User: The target is ribosomal RNA large subunit methyltransferase H, from bacteria.

Target sequence: MKLKLLAVGKIKREAFQNLADEYERRIRHFHPLEVVEIPDEKVNDRADIPKILEKEALRVEKQLKRDAYLIVLDEKGEQWSSVDLAWELGRLFQEPVSEIAFLIGGAFGIADSLKQQAKVRLSLSKLTLPHQLARVLTLEQLYRALTILKNVPYHHE

Starting minibinder sequence: MTLEEIQEYLERAFALARAEGEDDPEYQKKVEEYDEEANEIAEAIENGDDDEDEKHLQKAAKLVVDLIILAEDFKYEQEQKKKAEAAQ

Predicted structure:
Amino acid sequence: MKLKLLAVGKIKREAFQNLADEYERRIRHFHPLEVVEIPDEKVNDRADIPKILEKEALRVEKQLKRDAYLIVLDEKGEQWSSVDLAWELGRLFQEPVSEIAFLIGGAFGIADSLKQQAKVRLSLSKLTLPHQLARVLTLEQLYRALTILKNVPYHHE
Amino acid sequence: MTLEEIQEYLERAFALARAEGEDDPEYQKKVEEYDEEANEIAEAIENGDDDEDEKHLQKAAKLVVDLIILAEDFKYEQEQKKKAEAAQ
Repeated sequence: MKLKLLAVGKIKREAFQNLADEYERRIRHFHPLEVVEIPDEKVNDRADIPKILEKEALRVEKQLKRDAYLIVLDEKGEQWSSVDLAWELGRLFQEPVSEIAFLIGGAFGIADSLKQQAKVRLSLSKLTLPHQLARVLTLEQLYRALTILKNVPYHHE
Repeated sequence: MTLEEIQEYLERAFALARAEGEDDPEYQKKVEEYDEEANEIAEAIENGDDDEDEKHLQKAAKLVVDLIILAEDFKYEQEQKKKAEAAQ
């Protein structure tokens, strides 16, 4: 079982890269993690956004395994705490899936085709966050969830 | 993202955190502790320490994320309390 983070776009500032790298390192202490940056598209005309989203979706799909458990980050999704995420990860680790994939969209969001493929549309905040902050928040929440999962009280039998 | 932009997100994160537990003084005290850290960052930025802009950005970004998580954890705890009370 591998954890995968698919992010459409790049981190441009060292500050955010330093934070992301730190949490990636902490996560990898508990579990294998792959982070894949998906090239975003330049937007010259807002009328092109639907086509751009579909191009980004095709790139994302190439990085997904066919049996991937896809979780799409969406500010309008289900709001989960770190504890909620920990319980879901614990459940998924018992299931026959080869990867759990978190998807962070680019500046204009995520194509409807990917939202329809997702097993969960997840919100980690009510705030609309720019890509770099969303990436740091997702990584920190994933790290916190893994620490909670390791500390889940022992269940009798 | 600029220092000005991250300061705007920090203000939004504080607004979120304060609103989530407005009636809980101990929670509000935790939020106030972050406010002191935010003021220290703002003062460092105003003092024109441009050589450390990236360091200030990193601290501010971490604070935004921490405030969001504080608010979500408090919300979760309040929801668990309501469920426990309803089950009685």

All structures and binding effects here are computed predictions, not laboratory measurements.

Is the variant with Met1 to Ala, Ala13 to Leu, Val65 to Arg and Tyr76 to Val worse at binding than the starting design?

Expert: Yes, it is predicted to be far worse, with no reliable placement on the target. Binder Val65 originally sits against target Val136, Leu137 and Glu140. A long, charged arginine may fit that largely hydrophobic patch poorly, but the other edits could also be responsible.

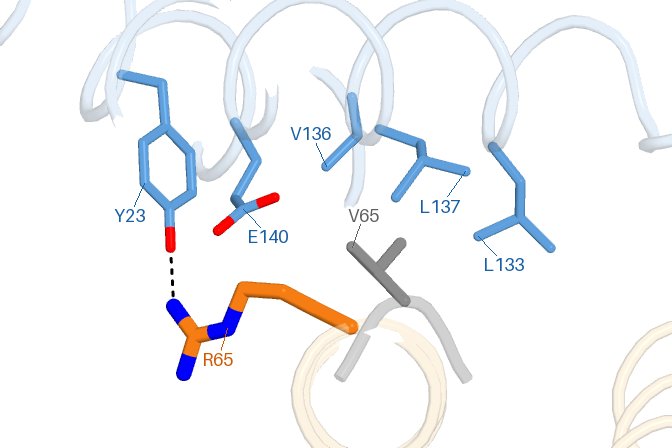
Binder Val65 to Arg near target Leu133, Val136, Leu137 and Glu140, with the old side chain gray, the new one orange and target residues blue. These views use one predicted model apiece and draw its polar contacts as dashes; a bond that most other predictions lack is treated as absent in the text.

User: Would Leu57 to Ile hurt how this binder sticks?

Expert: No, the prediction shows no real effect. Either side chain reaches from the binder's third helix to target Arg13, Ala15 and Phe16, suggesting that similarly sized hydrophobic residues serve equally well. The starting sequence remains the working design.

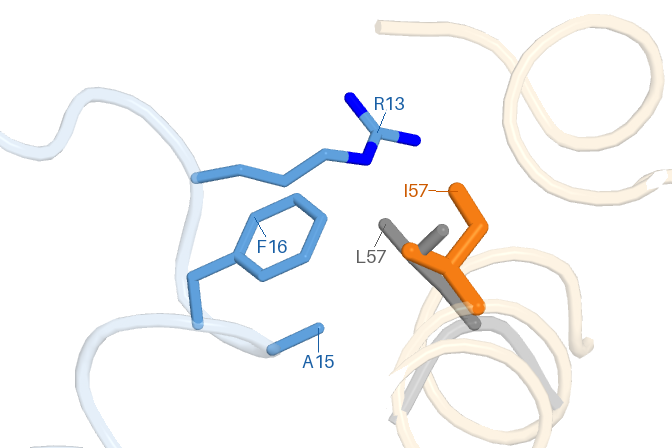
Binder Leu57 to Ile beside target Arg13, Ala15 and Phe16.

User: Any binding penalty from Val65 to Gly?

Expert: Yes, a large predicted penalty, and the binder no longer docks convincingly. Glycine removes the side chain that covers target Val136, Leu137 and Glu140, and its flexibility may also destabilize the third helix.

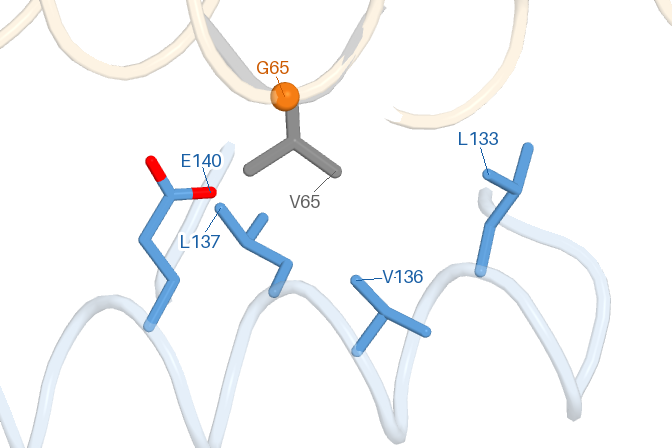
Binder Val65 to Gly facing target Leu133, Val136, Leu137 and Glu140.

User: Weaker or stronger: the binder with Arg12 to Ala?

Expert: Neither, as modelled. Alanine in this first-helix position touches target Leu127 just as arginine does, so the charged tip appears dispensable. The edit is not kept.

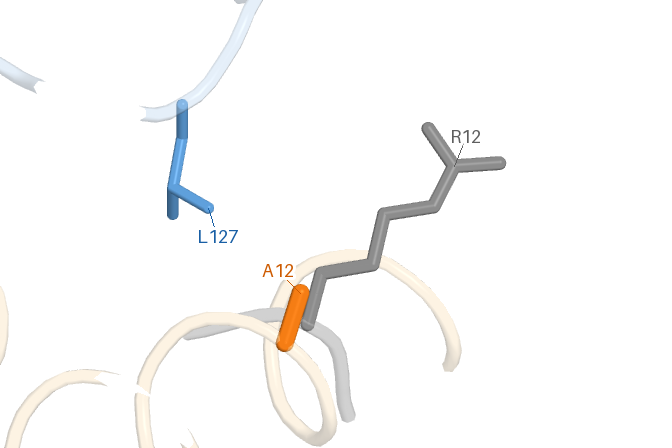
Binder Arg12 to Ala next to target Leu127.

User: Is the Glu72 to Asn variant a better binder than the working design?

Expert: Yes, it is predicted to be better, and it becomes the working design. Glu72, on the third helix, only grazes target Gln79, Ser81, Leu124 and Ser125. Asparagine hydrogen-bonds to the backbone of target Leu124, although binder Tyr9 loses contact with target Leu129. A short, neutral amide probably suits this loop because it can both donate and accept hydrogen bonds.

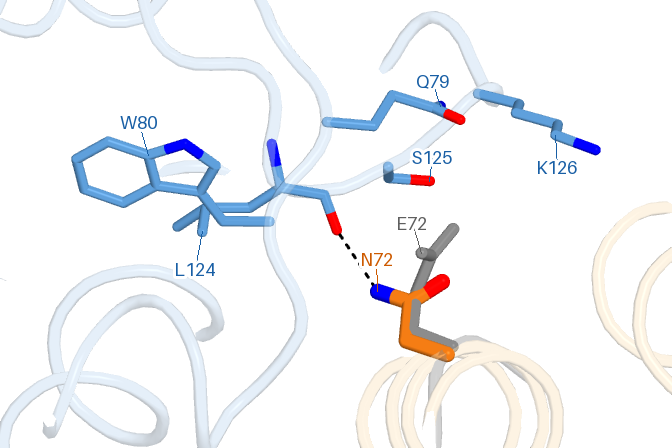
Binder Glu72 to Asn among target Gln79, Trp80, Leu124 and Ser125.

User: If Glu54 to Ser, Leu57 to Glu, Ile69 to Leu and Lys75 to Leu went in, would the complex be more or less stable?

Expert: Much less stable, by prediction. Along the third helix, Ser54 gives up the salt bridge to target Arg13 and the backbone hydrogen bonds to target Glu14 and Ala15, while Glu57 merely brushes that alanine. Leu69 retains target Leu137 and Glu140 but loses Arg144, and Leu75 drops the hydrogen bond to target Gln79. Binder Met1 and Ile6 also leave target Leu133. No single edit can be blamed.

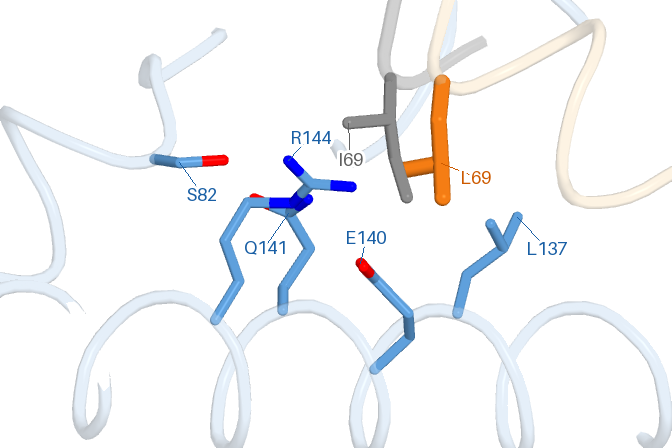
Binder Ile69 to Leu near target Leu137, Glu140, Gln141 and Arg144.

User: Is the Asp73 to Asn variant worse at binding than the working design?

Expert: No, it is computed to be equivalent. In the working design, Asp73 on the third helix hydrogen-bonds to both the backbone and side chain of target Ser82. Asparagine keeps the side-chain bond, and binder Tyr76 picks up target Asp84. The charge seems unnecessary, but Asp73 stays.

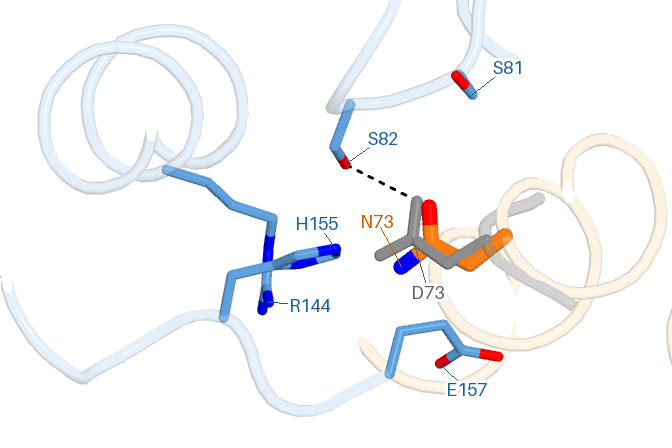
Binder Asp73 to Asn beside target Ser81, Ser82 and Arg144.

User: Would Met1 to Asp, Glu54 to Phe, Ile68 to Trp and Ile69 to His together hurt binding?

Expert: Yes, they are predicted to hurt badly, leaving no trustworthy bound arrangement. Binder Ile68 normally nestles against target Ser125, Leu127, Leu129 and Leu137, with binder Ile69 also on Leu137, so rings may crowd this region. Both binder residues that bond to target Arg13, Met1 and Glu54, change too, so the cause is unresolved.

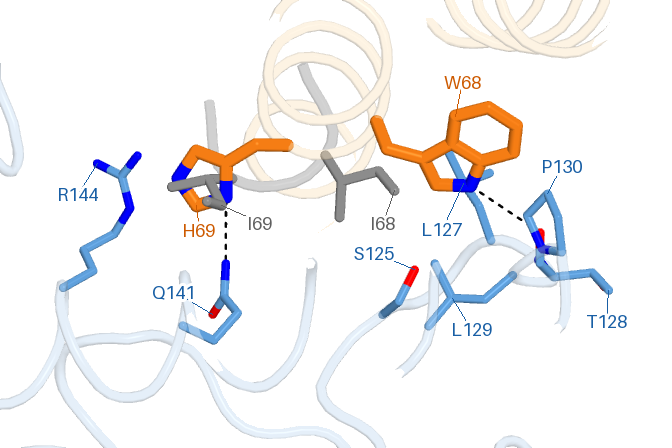
Binder Ile68 to Trp and Ile69 to His near target Leu127, Leu129, Gln141 and Arg144.

User: Any binding penalty from Gln80 to Arg?

Expert: None predicted, and no bonus either. Gln80, late in the third helix, makes no lasting contact, and arginine only skims target Ser81, Val83 and Asp84. Binder Tyr76 meanwhile loses target Val83. The working design is unchanged.

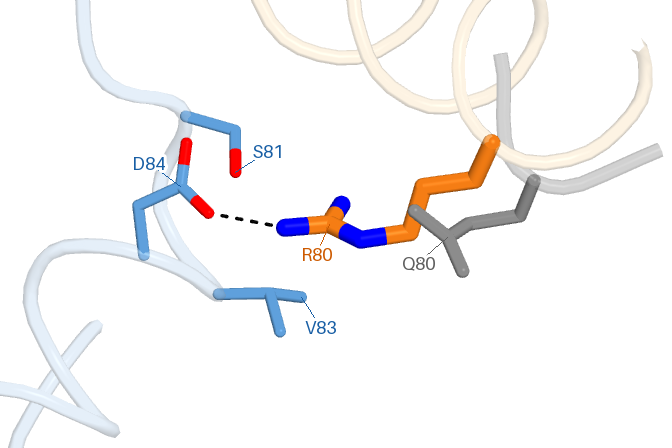
Binder Gln80 to Arg near target Ser81, Val83 and Asp84.

User: Weaker or stronger: the binder with Val65 to Ile?

Expert: Neither, according to the prediction, so valine stays. Isoleucine meets the same target residues, Val136, Leu137 and Glu140. The patch apparently has room for an extra carbon without rewarding it here.

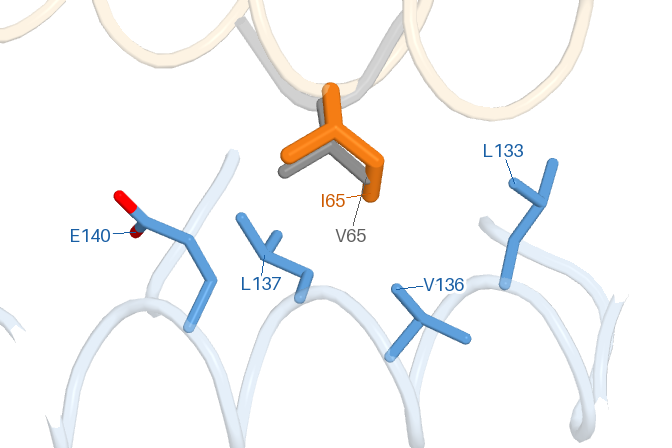
Binder Val65 to Ile facing target Leu133, Val136, Leu137 and Glu140.

User: Is the variant combining Lys30 to Ile, Val65 to Ile, Tyr76 to Val and Gln80 to Arg a better binder than the working design?

Expert: Yes, it is the better binder in the prediction, and all four edits carry forward. Ile65 now also reaches target Leu133, Val76 contacts target Gln79 and Ser81 instead of Ser81 and Val83, and Arg80 forms a salt bridge with target Asp84. Position 30, on the second helix, stays off the interface. Binder Asn72 shifts its backbone partner from target Leu124 to Trp80, binder Tyr9 regains target Leu129, and binder Val64 loses target Leu133.

Since Ile65 and Arg80 each change little alone, the edits may cooperate, perhaps with the smaller Val76 letting Arg80 approach. No variant isolates the cause.

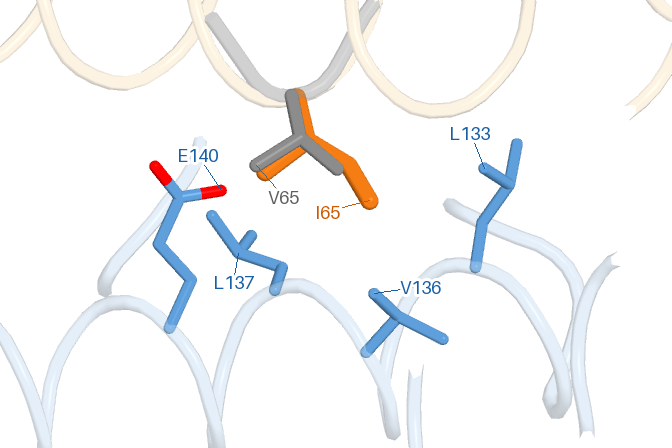
Binder Val65 to Ile in the combined variant, with target Leu133, Val136, Leu137 and Glu140.

User: With Gln58 to His, Ala61 to Met, Ile65 to Phe and Lys75 to Leu, would the complex be more or less stable?

Expert: Far less stable, as computed. His58 loses the hydrogen bond to target Asn18, Met61 trades target Phe16 for Leu19 and Leu133, and Leu75 loses the bond to target Gln79. Phe65 keeps isoleucine's partners. Despite new contacts elsewhere, binder Met1 and Ile6 leave target Leu133, and binder Glu54 loses its salt bridge. Added bulk midway along the third helix may displace these neighbors.

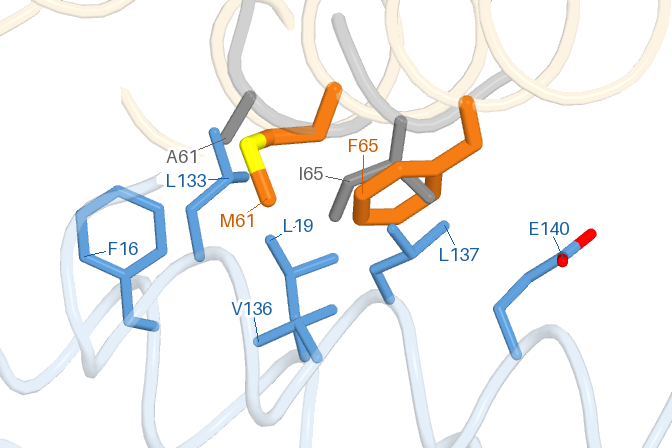
Binder Ile65 to Phe and Ala61 to Met near target Phe16, Leu19, Leu133 and Leu137.

User: Is the Asp66 to His variant worse at binding than the working design?

Expert: No, it is modelled as equivalent and is not kept. Asp66, on the third helix, lies near the like-charged target Glu140, and histidine makes a hydrogen bond there instead. Binder Lys62, however, ends up near the like-charged target Arg26, which may offset any gain.

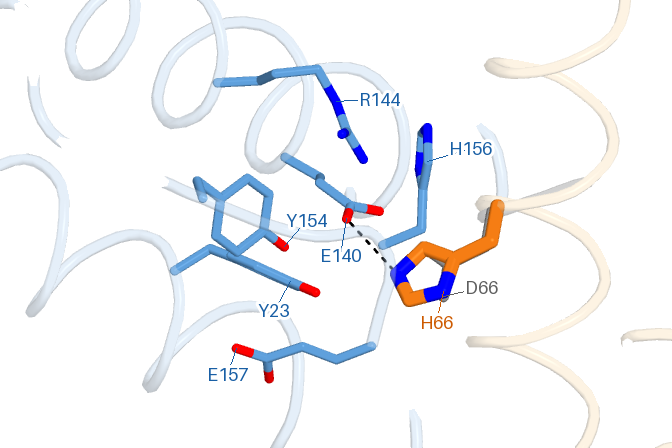
Binder Asp66 to His near target Tyr23, Glu140 and Arg144.

User: Would Arg80 to Tyr hurt how the binder sticks?

Expert: No, no real effect is expected. Tyrosine replaces the salt bridge to target Asp84 with a hydrogen bond and close contact to the same residue, apparently an even trade. Arg80 stays.

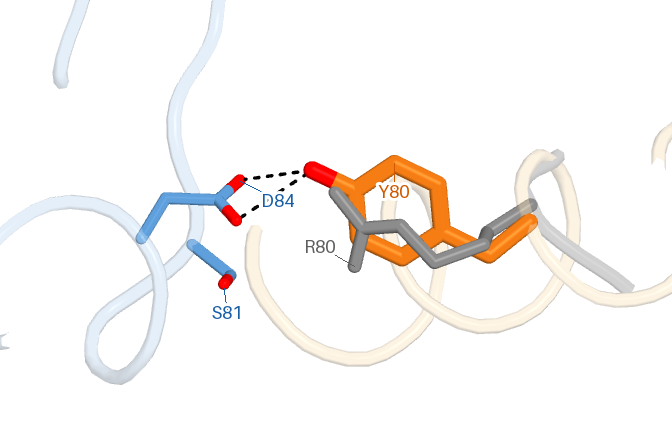
Binder Arg80 to Tyr beside target Ser81 and Asp84.

User: Any binding penalty from Leu57 to Glu, Ile65 to Phe, Asp73 to Glu and Val76 to Ala?

Expert: Yes, a heavy one is predicted. Glu57 forms a salt bridge with target Arg13 but leaves target Phe16, while binder Glu54 loses its own bridge to that arginine and its bond to target Ala15. Phe65 loses target Glu140, Ala76 scarcely reaches target Ser81, and Glu73 keeps the bonds to target Ser82. The glutamates at 54 and 57 may compete, though the edits' effects cannot be separated.

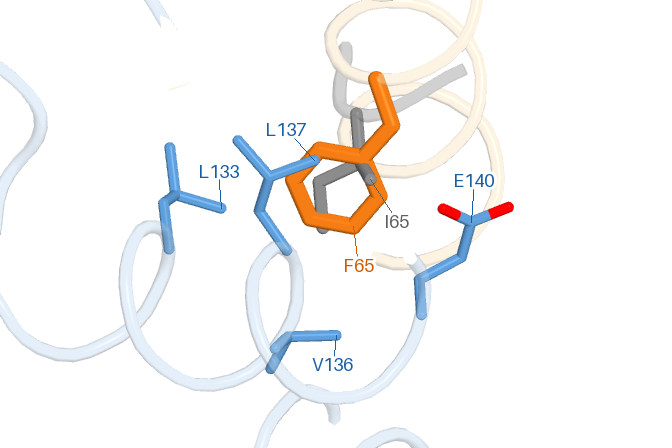
Binder Ile65 to Phe facing target Leu133, Val136, Leu137 and Glu140.

User: Weaker or stronger: the binder with Met1 to Gln, Glu20 to Tyr, Glu54 to Arg and Val76 to Leu?

Expert: Weaker, by prediction. At the binder's N-terminus, Gln1 keeps methionine's contacts except target Leu133. Arg54 loses the salt bridge to target Arg13 and the neighboring backbone bonds. Position 20 goes from grazing target Lys126 to no lasting contact, and Leu76 adds target Trp80. The losses at positions 1 and 54 are plausible causes, but neither is isolated.

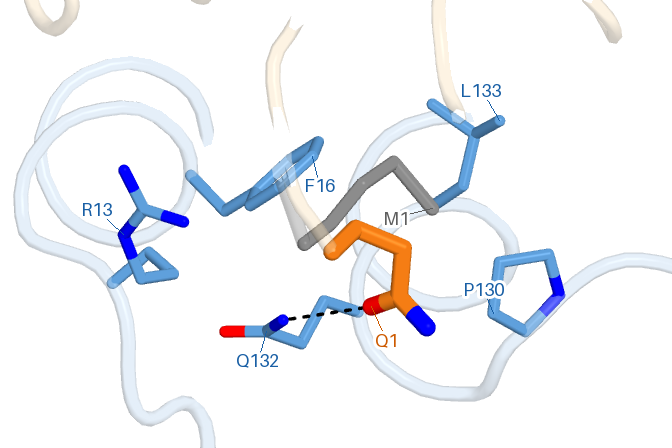
Binder Met1 to Gln near target Arg13, Phe16, Pro130 and Leu133.

User: Which design is best overall?

Expert: The one carrying Lys30 to Ile, Val65 to Ile, Glu72 to Asn, Tyr76 to Val and Gln80 to Arg. It is predicted to bind far better than the start, with a confidently modelled interface.

Final sequence: MTLEEIQEYLERAFALARAEGEDDPEYQKIVEEYDEEANEIAEAIENGDDDEDEKHLQKAAKLVIDLIILANDFKVEQERKKKAEAAQ

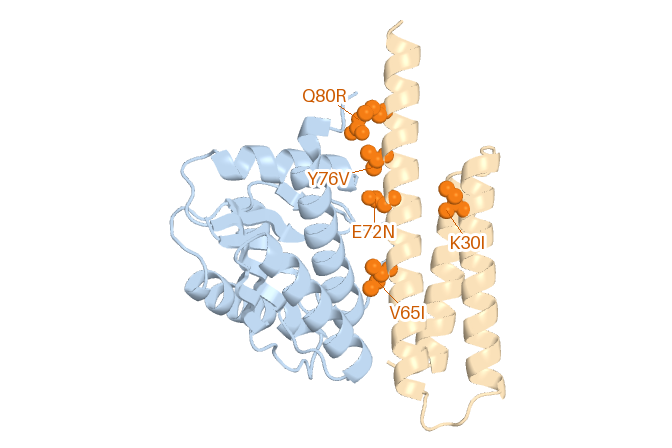
The final complex, with the target pale blue, the binder pale orange and side chains that differ from the start as orange spheres.

User: What does this target want from a binder?

Expert: The predictions favor medium-sized hydrophobic side chains over target Leu127, Leu129, Leu133, Val136 and Leu137: valine or isoleucine at binder position 65, alongside Ile68 and Ile69 and supported by Met1, Ile6 and Tyr9. Leucine or isoleucine at 57 covers target Phe16.

Around that core, they favor polar partners, most clearly binder Asn72 against the target's loop backbone. The best design also pairs binder Glu54 with target Arg13 and keeps a compact Val76. Aspartate or asparagine at 73 suits target Ser82, and arginine or tyrosine at 80 suits target Asp84.

They argue directly against glycine at 65. Arginine or phenylalanine there, bulk at 61 or 68, glutamate at 57, and replacing Met1, Glu54, Ile69 or Lys75 also look risky, though that evidence comes only from combined edits.